Fitting a nanobody to a Bacillaceae globin

The nanobody covers a largely hydrophobic surface of a globin from Bacillaceae, where two loops bearing prolines and phenylalanines meet neighboring helices and a few charged side chains. Both the structures and the changes in binding are computed rather than measured, with each variant judged on its predicted interface.

Target sequence: MFDETKSPYYLLGEKQGIEKLVTTFYSLVSKDPLLSPLFPDDLTETAYKQTRFLSQFFGGPPLYTEEFGHPMLRARHMPFPITNTHAKAWINCMERAMTIQKLEPELQEFLLSRLKMTAYHMVNTNEDSERGENADTV

Starting nanobody: QLQLVESGGGLVQAGGSLRLSCTASGSVNAIGWFRQGPGKEREFVAYILVKVGSMYYADSVKGRFTISRDNAKNTLYLQMNSLKSEDTAVYYCAAARFFLSSDSPVWGKGTRVTVSS

Modelled complex:
Amino acid sequence: MFDETKSPYYLLGEKQGIEKLVTTFYSLVSKDPLLSPLFPDDLTETAYKQTRFLSQFFGGPPLYTEEFGHPMLRARHMPFPITNTHAKAWINCMERAMTIQKLEPELQEFLLSRLKMTAYHMVNTNEDSERGENADTV
Amino acid sequence: QLQLVESGGGLVQAGGSLRLSCTASGSVNAIGWFRQGPGKEREFVAYILVKVGSMYYADSVKGRFTISRDNAKNTLYLQMNSLKSEDTAVYYCAAARFFLSSDSPVWGKGTRVTVSS
Repeated sequence: MFDETKSPYYLLGEKQGIEKLVTTFYSLVSKDPLLSPLFPDDLTETAYKQTRFLSQFFGGPPLYTEEFGHPMLRARHMPFPITNTHAKAWINCMERAMTIQKLEPELQEFLLSRLKMTAYHMVNTNEDSERGENADTV
Repeated sequence: QLQLVESGGGLVQAGGSLRLSCTASGSVNAIGWFRQGPGKEREFVAYILVKVGSMYYADSVKGRFTISRDNAKNTLYLQMNSLKSEDTAVYYCAAARFFLSSDSPVWGKGTRVTVSS
């Protein structure tokens, strides 16, 4: 049972706990054949930014906005085609990372439900019209 | 700061060819071409995933346009053949280093392509 009177930021162990989750997450992303092509080989800067984003997203201090500006505008203006398949893979890697970090099951389910809403909001390409492989799809 | 500089735009007759270049000042993971015709919204043209070399094209340009990259020069190319008047646009290079909860893509200033009949 997790303490619902605390923000998820504190329940995850603040910035340091979120950093561990993010490190585990990107180790999984680097091995995922769908996701790894979308990220650089050196994930140090990626992990730095993600730690700050998730800290803020889960109710901690505004670490991302202070350094990089509002994340919602940037995510909504990604011009390269991405799909529901990419969002599903991302969520799968995050779920596996939470399991490896041994988050309480109820906390994990709550956090994933929030992340799923955000991840699918960012999708900008229908899977039925996937790019580059069929004359009718991009 | 990552910067993108396009070049190679100009006036060309319908049926002709033109080659655009985009030089990036730093590492990129996804880089490609977009265009904005008169009175239209910016639209996707083509892009490449640098890490694996996969290339993607909009249906309107498949078979006529070819994207390629010179890794040593950190330069992206768009070879445009069989040009049509509807290809008239400002062409923008854009690059992204991260996806999902990452930075906004970086855009170049654009290079104008005019296809005359």

Residues are numbered sequentially along each chain, without an antibody numbering scheme. Every substitution is in the binder and is made on the reference, the best design so far, which at first is the starting nanobody.

Trial 1. What does Val52→Tyr do, where the valine rests against target Pro37? Prediction: The variant scores below the reference, so Val52 stays. The tyrosine cannot be placed reliably, leaving no contacts to explain the drop, although its ring may be too bulky for a spot that suits valine.

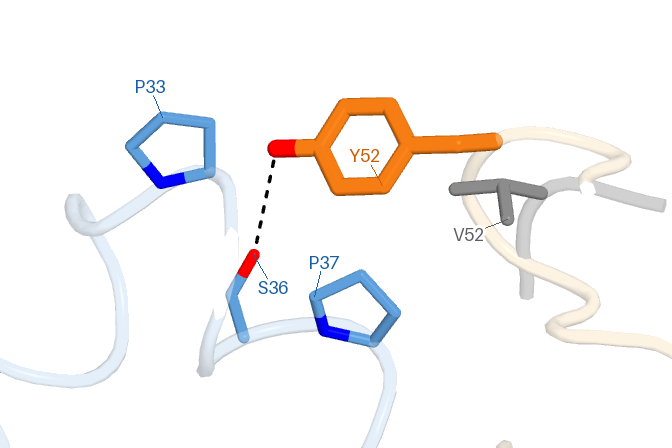
Val52→Tyr near target Pro33, Ser36 and Pro37, with the old side chain gray, the new one orange and target residues blue. Dashes in these pictures mark polar contacts in a single prediction; the discussion ignores those that don't recur across predictions.

Trial 2. How does Ile31→Met/Phe98→Ser/Leu100→Phe fare? Ile31 grazes target Phe80, Phe98 lies against Pro40, Glu45, Thr46 and Lys49, and Leu100 meets Trp90 and Met122. Prediction: It scores above the reference and replaces it. Met31 still grazes Phe80 and Ser98 makes only light contacts, while Phe100 nestles among target Leu38, Phe39, Ile82, His86, Ala87 and Trp90. Binder Tyr47 and Lys51 gain hydrogen bonds to the target backbone, and Ala94 now meets Phe80. Better filling of a hydrophobic pocket is a plausible reason, but no single substitution can take the credit.

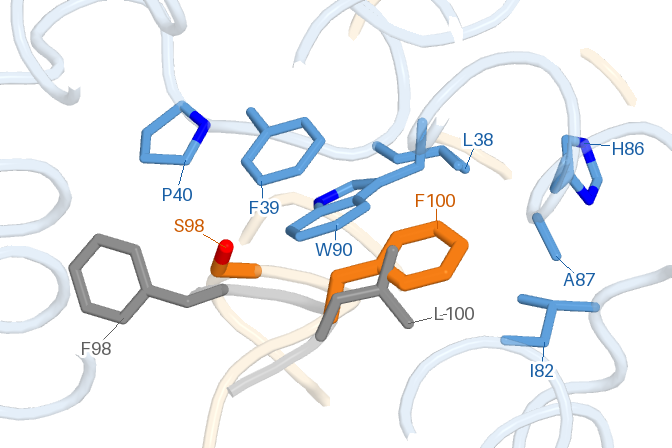
Leu100→Phe and Phe98→Ser with target Leu38, Phe39, Pro40, Ile82, His86 and Trp90.

Trial 3. What follows from Ala95→Ser, at an alanine that only brushes target Phe80? Prediction: The two designs score about level, and Ala95 is kept. Serine brushes the same ring, and binder Tyr47 loses its hydrogen bond to the backbone of target Pro81. The added hydroxyl appears to find no partner on the target.

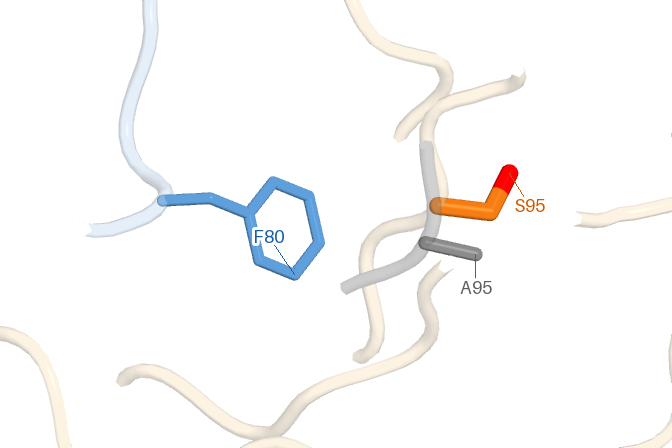
Ala95→Ser beside target Phe80.

Trial 4. What happens with Phe100→Trp, in the pocket lined by target Leu38, Phe39, Ile82, His86, Ala87 and Trp90? Prediction: Tryptophan scores below phenylalanine, which remains. It keeps those contacts and reaches Met122, but binder Ala94 parts from target Phe80, and binder Ser102 from Pro71. The larger ring may fit only at the expense of packing elsewhere.

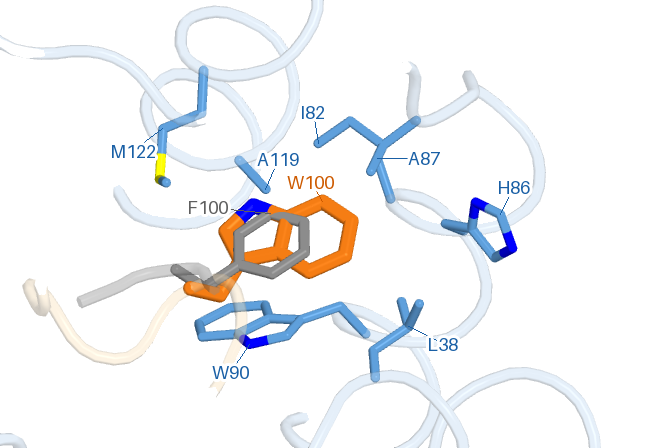
Phe100→Trp among target Leu38, Ile82, His86, Trp90 and Met122.

Trial 5. Ala30 sits against target Phe80; what does Ala30→Leu change? Prediction: It scores much like the reference and is not adopted. Leucine also lies on Phe80. Binder Phe99 gains contact with target Pro81 and His86, while binder Asn29, Tyr47 and Ala94 give up interactions, so gains and losses may cancel.

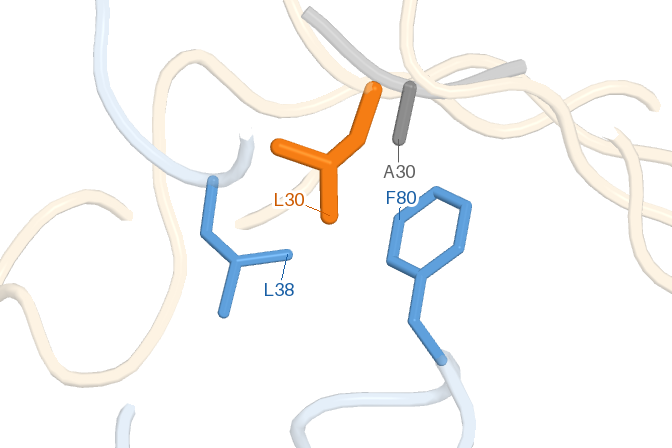
Ala30→Leu with target Leu38 and Phe80.

Trial 6. What is the effect of Ala94→Trp, at another alanine touching target Phe80? Prediction: This design scores far below the reference and is dropped. No dependable arrangement of the complex emerges. A likely inference is that the space beside Phe80 admits a methyl group but not an indole ring.

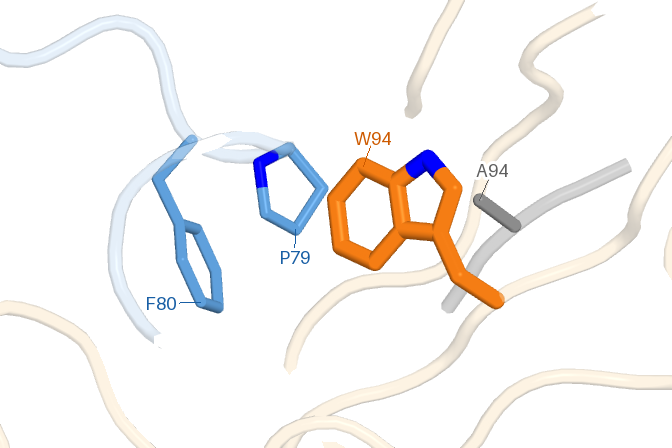
Ala94→Trp next to target Pro79 and Phe80.

Trial 7. How does Ser98→Thr compare, given that serine only skims target Leu38, Phe39, Pro40 and Met78? Prediction: Threonine scores above serine, giving a new reference. It skims the same residues plus Thr46, while binder Asn29 loses contact with target Phe39. These contacts hardly explain the gain; perhaps the branched side chain steadies the binder's loop.

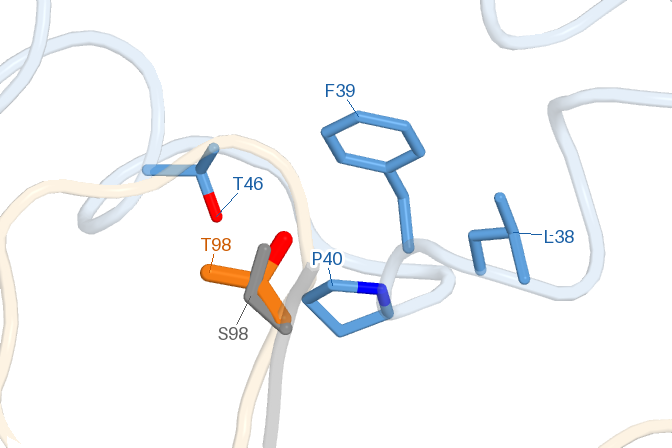
Ser98→Thr with target Leu38, Phe39, Pro40 and Thr46.

Trial 8. What comes of Thr98→Ser/Phe100→Leu/Ser102→Pro? Thr98 touches the target lightly, Phe100 occupies the Trp90 pocket, and Ser102 meets target Phe53, Tyr64 and Pro71, its backbone hydrogen bonding to Tyr64 and Met72. Prediction: The combination scores below the reference, and none of it is kept. Ser98 rests on target Phe39, while Leu100 loses Phe39 and Ala87 but bonds to Trp90 through its backbone. Pro102 trades Pro71 for Lys49 and loses the Met72 bond, possibly because proline has no backbone NH. Reversing the favorable Thr98 substitution may also contribute, but the effects cannot be separated.

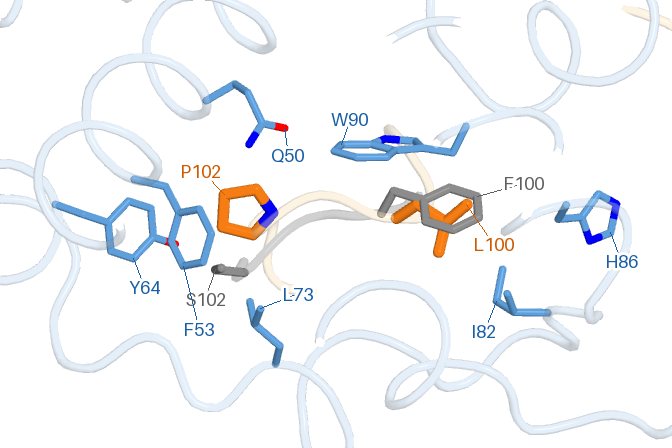
Phe100→Leu and Ser102→Pro with target Phe53, Tyr64, Ile82, His86 and Trp90.

Trial 9. Phe99 lies against target Leu38, Phe80 and Ile82 and shares a backbone hydrogen bond with Leu38, so what does Phe99→Asn do? Prediction: It scores far below the reference, and Phe99 stays. The variant's placement is uncertain. A small polar amide probably cannot replace a ring that bridges hydrophobic residues from both target loops.

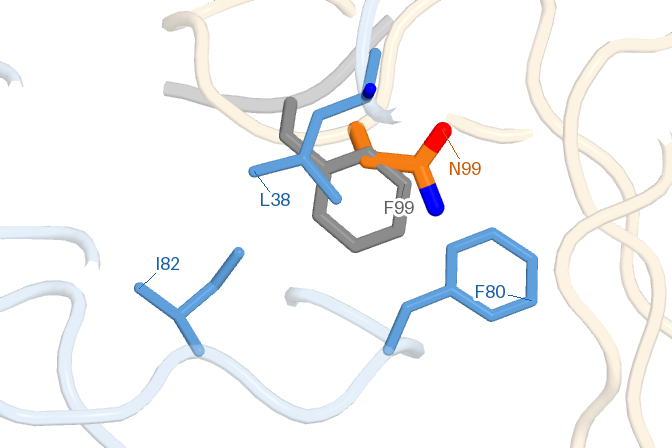
Phe99→Asn among target Leu38, Phe80 and Ile82.

Trial 10. What about Tyr47→Ile, where the tyrosine covers target Phe80 and Pro81 and hydrogen bonds to the Pro81 backbone? Prediction: Isoleucine scores far below tyrosine and is set aside. The modelled complex is too uncertain to give contacts, but the shorter side chain presumably misses the ring's broad packing and has no hydroxyl for the bond.

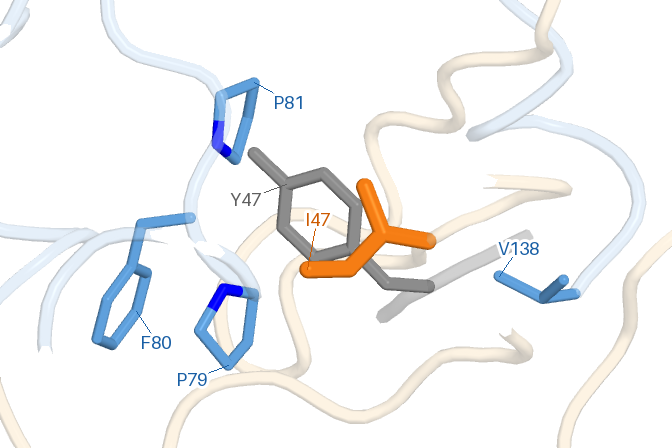
Tyr47→Ile with target Pro79, Phe80 and Pro81.

Trial 11. How does Ala94→Met fare at the alanine that contacts target Phe80? Prediction: The variant scores far below the reference, which stands. As with tryptophan, no reliable placement is found. Methionine is flexible as well as hydrophobic, so its result strengthens the inference that room here is tight.

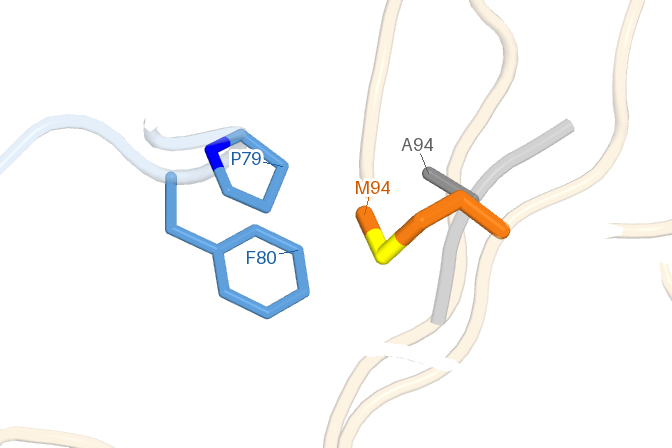
Ala94→Met next to target Pro79 and Phe80.

Trial 12. Lys51 forms a salt bridge with target Asp41 and hydrogen bonds to the backbone of Ser36 and Phe39; what does Lys51→Ser bring? Prediction: It scores far below the reference, so lysine is retained. Serine merely grazes target Pro37, and nearby binder Asn29 shifts a hydrogen bond from Leu38 to Phe39. Serine probably lacks the reach and positive charge to engage this loop's carbonyls and carboxylate.

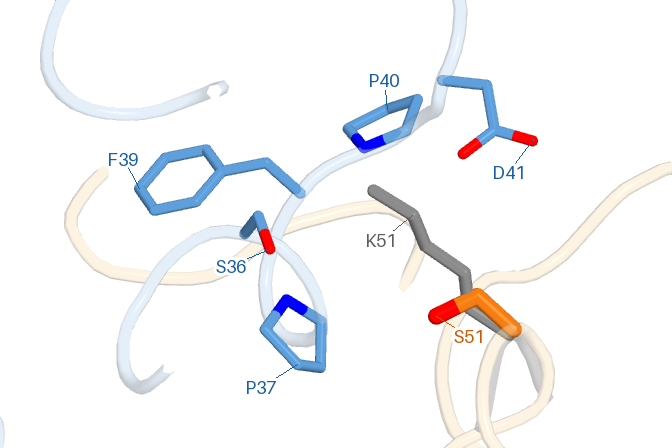
Lys51→Ser with target Ser36, Pro37, Phe39 and Asp41.

Trial 13. What happens with Asn29→Thr, where asparagine hydrogen bonds to the backbone of target Pro37 and Leu38? Prediction: This design scores above the reference and takes its place. Threonine gives up those bonds and settles against Leu38, Phe39 and Pro40. Elsewhere, binder Ser102 gains a hydrogen bond to target Tyr64, and binder Tyr47 loses its bond to Pro81. This nonpolar stretch may suit threonine's methyl group better than an amide that must shed water to bond.

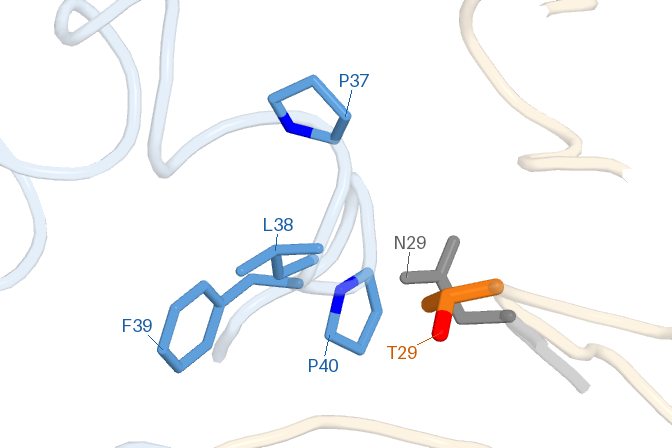
Asn29→Thr along target Pro37, Leu38, Phe39 and Pro40.

Trial 14. What results from Gly32→Ser/Thr98→Asn/Phe100→Ile? Gly32 brushes target Phe80, Thr98 now rests on Pro40, and Phe100 fills the Trp90 pocket. Prediction: The variant scores far below the reference and is discarded. The binder shifts on the target: Ser32 bonds to the Pro79 backbone, Asn98 meets Phe39 and Pro40, and Ile100 lies outside the pocket against Thr46. Losing the aromatic anchor is a plausible cause, though any of the substitutions could drive the shift.

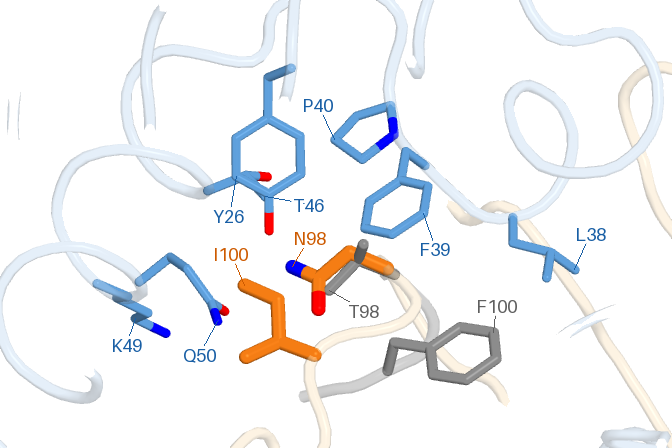
Phe100→Ile and Thr98→Asn with target Leu38, Phe39, Pro40 and Thr46.

Trial 15. How does Lys51→Arg compare, at the lysine linking target Ser36, Phe39 and Asp41? Prediction: Arginine scores about even with lysine, and the reference is unchanged. It preserves the salt bridge and the bonds to the target backbone, though not one to the Ser36 side chain. Together with the serine result, this suggests that length and positive charge are what count.

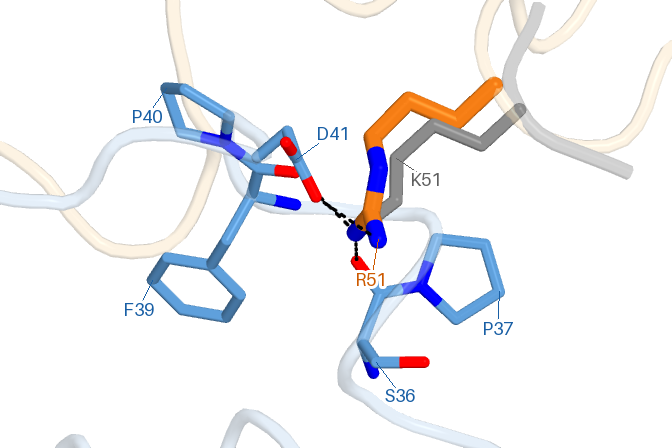
Lys51→Arg with target Ser36, Phe39 and Asp41.

Trial 16. What does Met31→Phe do, where methionine scarcely reaches target Phe80? Prediction: It scores roughly the same as the reference, and Met31 stays. Phenylalanine makes equally faint contact, so this side chain probably contributes little to the interface.

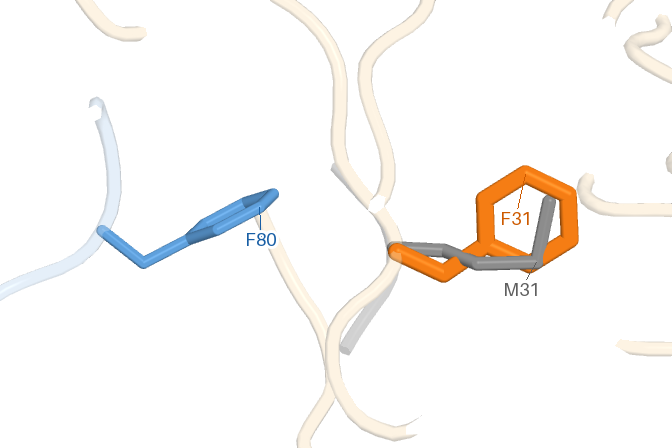
Met31→Phe near target Phe80.

The best design overall comes from trial 13. It carries Asn29→Thr/Ile31→Met/Phe98→Thr/Leu100→Phe, scores far above the starting nanobody and has a confidently predicted interface.

Final nanobody: QLQLVESGGGLVQAGGSLRLSCTASGSVTAMGWFRQGPGKEREFVAYILVKVGSMYYADSVKGRFTISRDNAKNTLYLQMNSLKSEDTAVYYCAAARTFFSSDSPVWGKGTRVTVSS

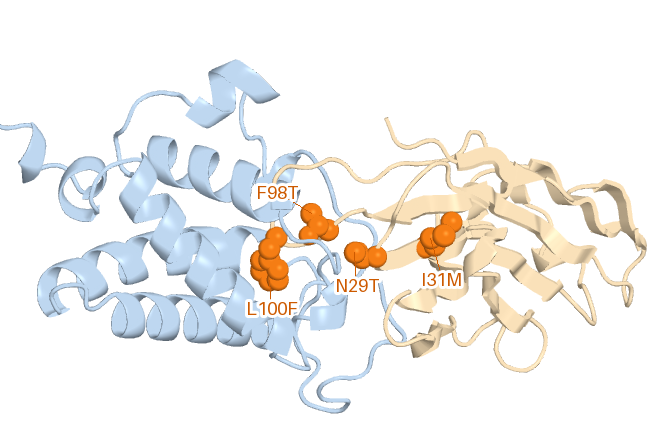
The final complex, with the target pale blue, the binder pale orange and side chains that differ from the start as orange spheres.

What does this target want from a binder? The predictions favor aromatic side chains on its hydrophobic surface: binder Phe100 in the pocket around target Ile82, His86 and Trp90, Phe99 spanning target Leu38 and Phe80, and Tyr47 over target Phe80 and Pro81. They also favor a long, positive side chain at binder position 51, lysine or arginine, to meet target Asp41 and the nearby backbone. Compact threonines suit positions 29 and 98, beside target Pro40, and position 94 does best as a small alanine. Binder positions 30, 31 and 95 tolerate the substitutions tried without benefiting.

The predictions argue against adding bulk at binder position 94, placing tyrosine at 52, enlarging Phe100 to tryptophan, shortening Lys51 to serine, or exchanging the rings at 47 and 99 for the smaller side chains tried. Combinations that put leucine or isoleucine in place of Phe100 are disfavored too.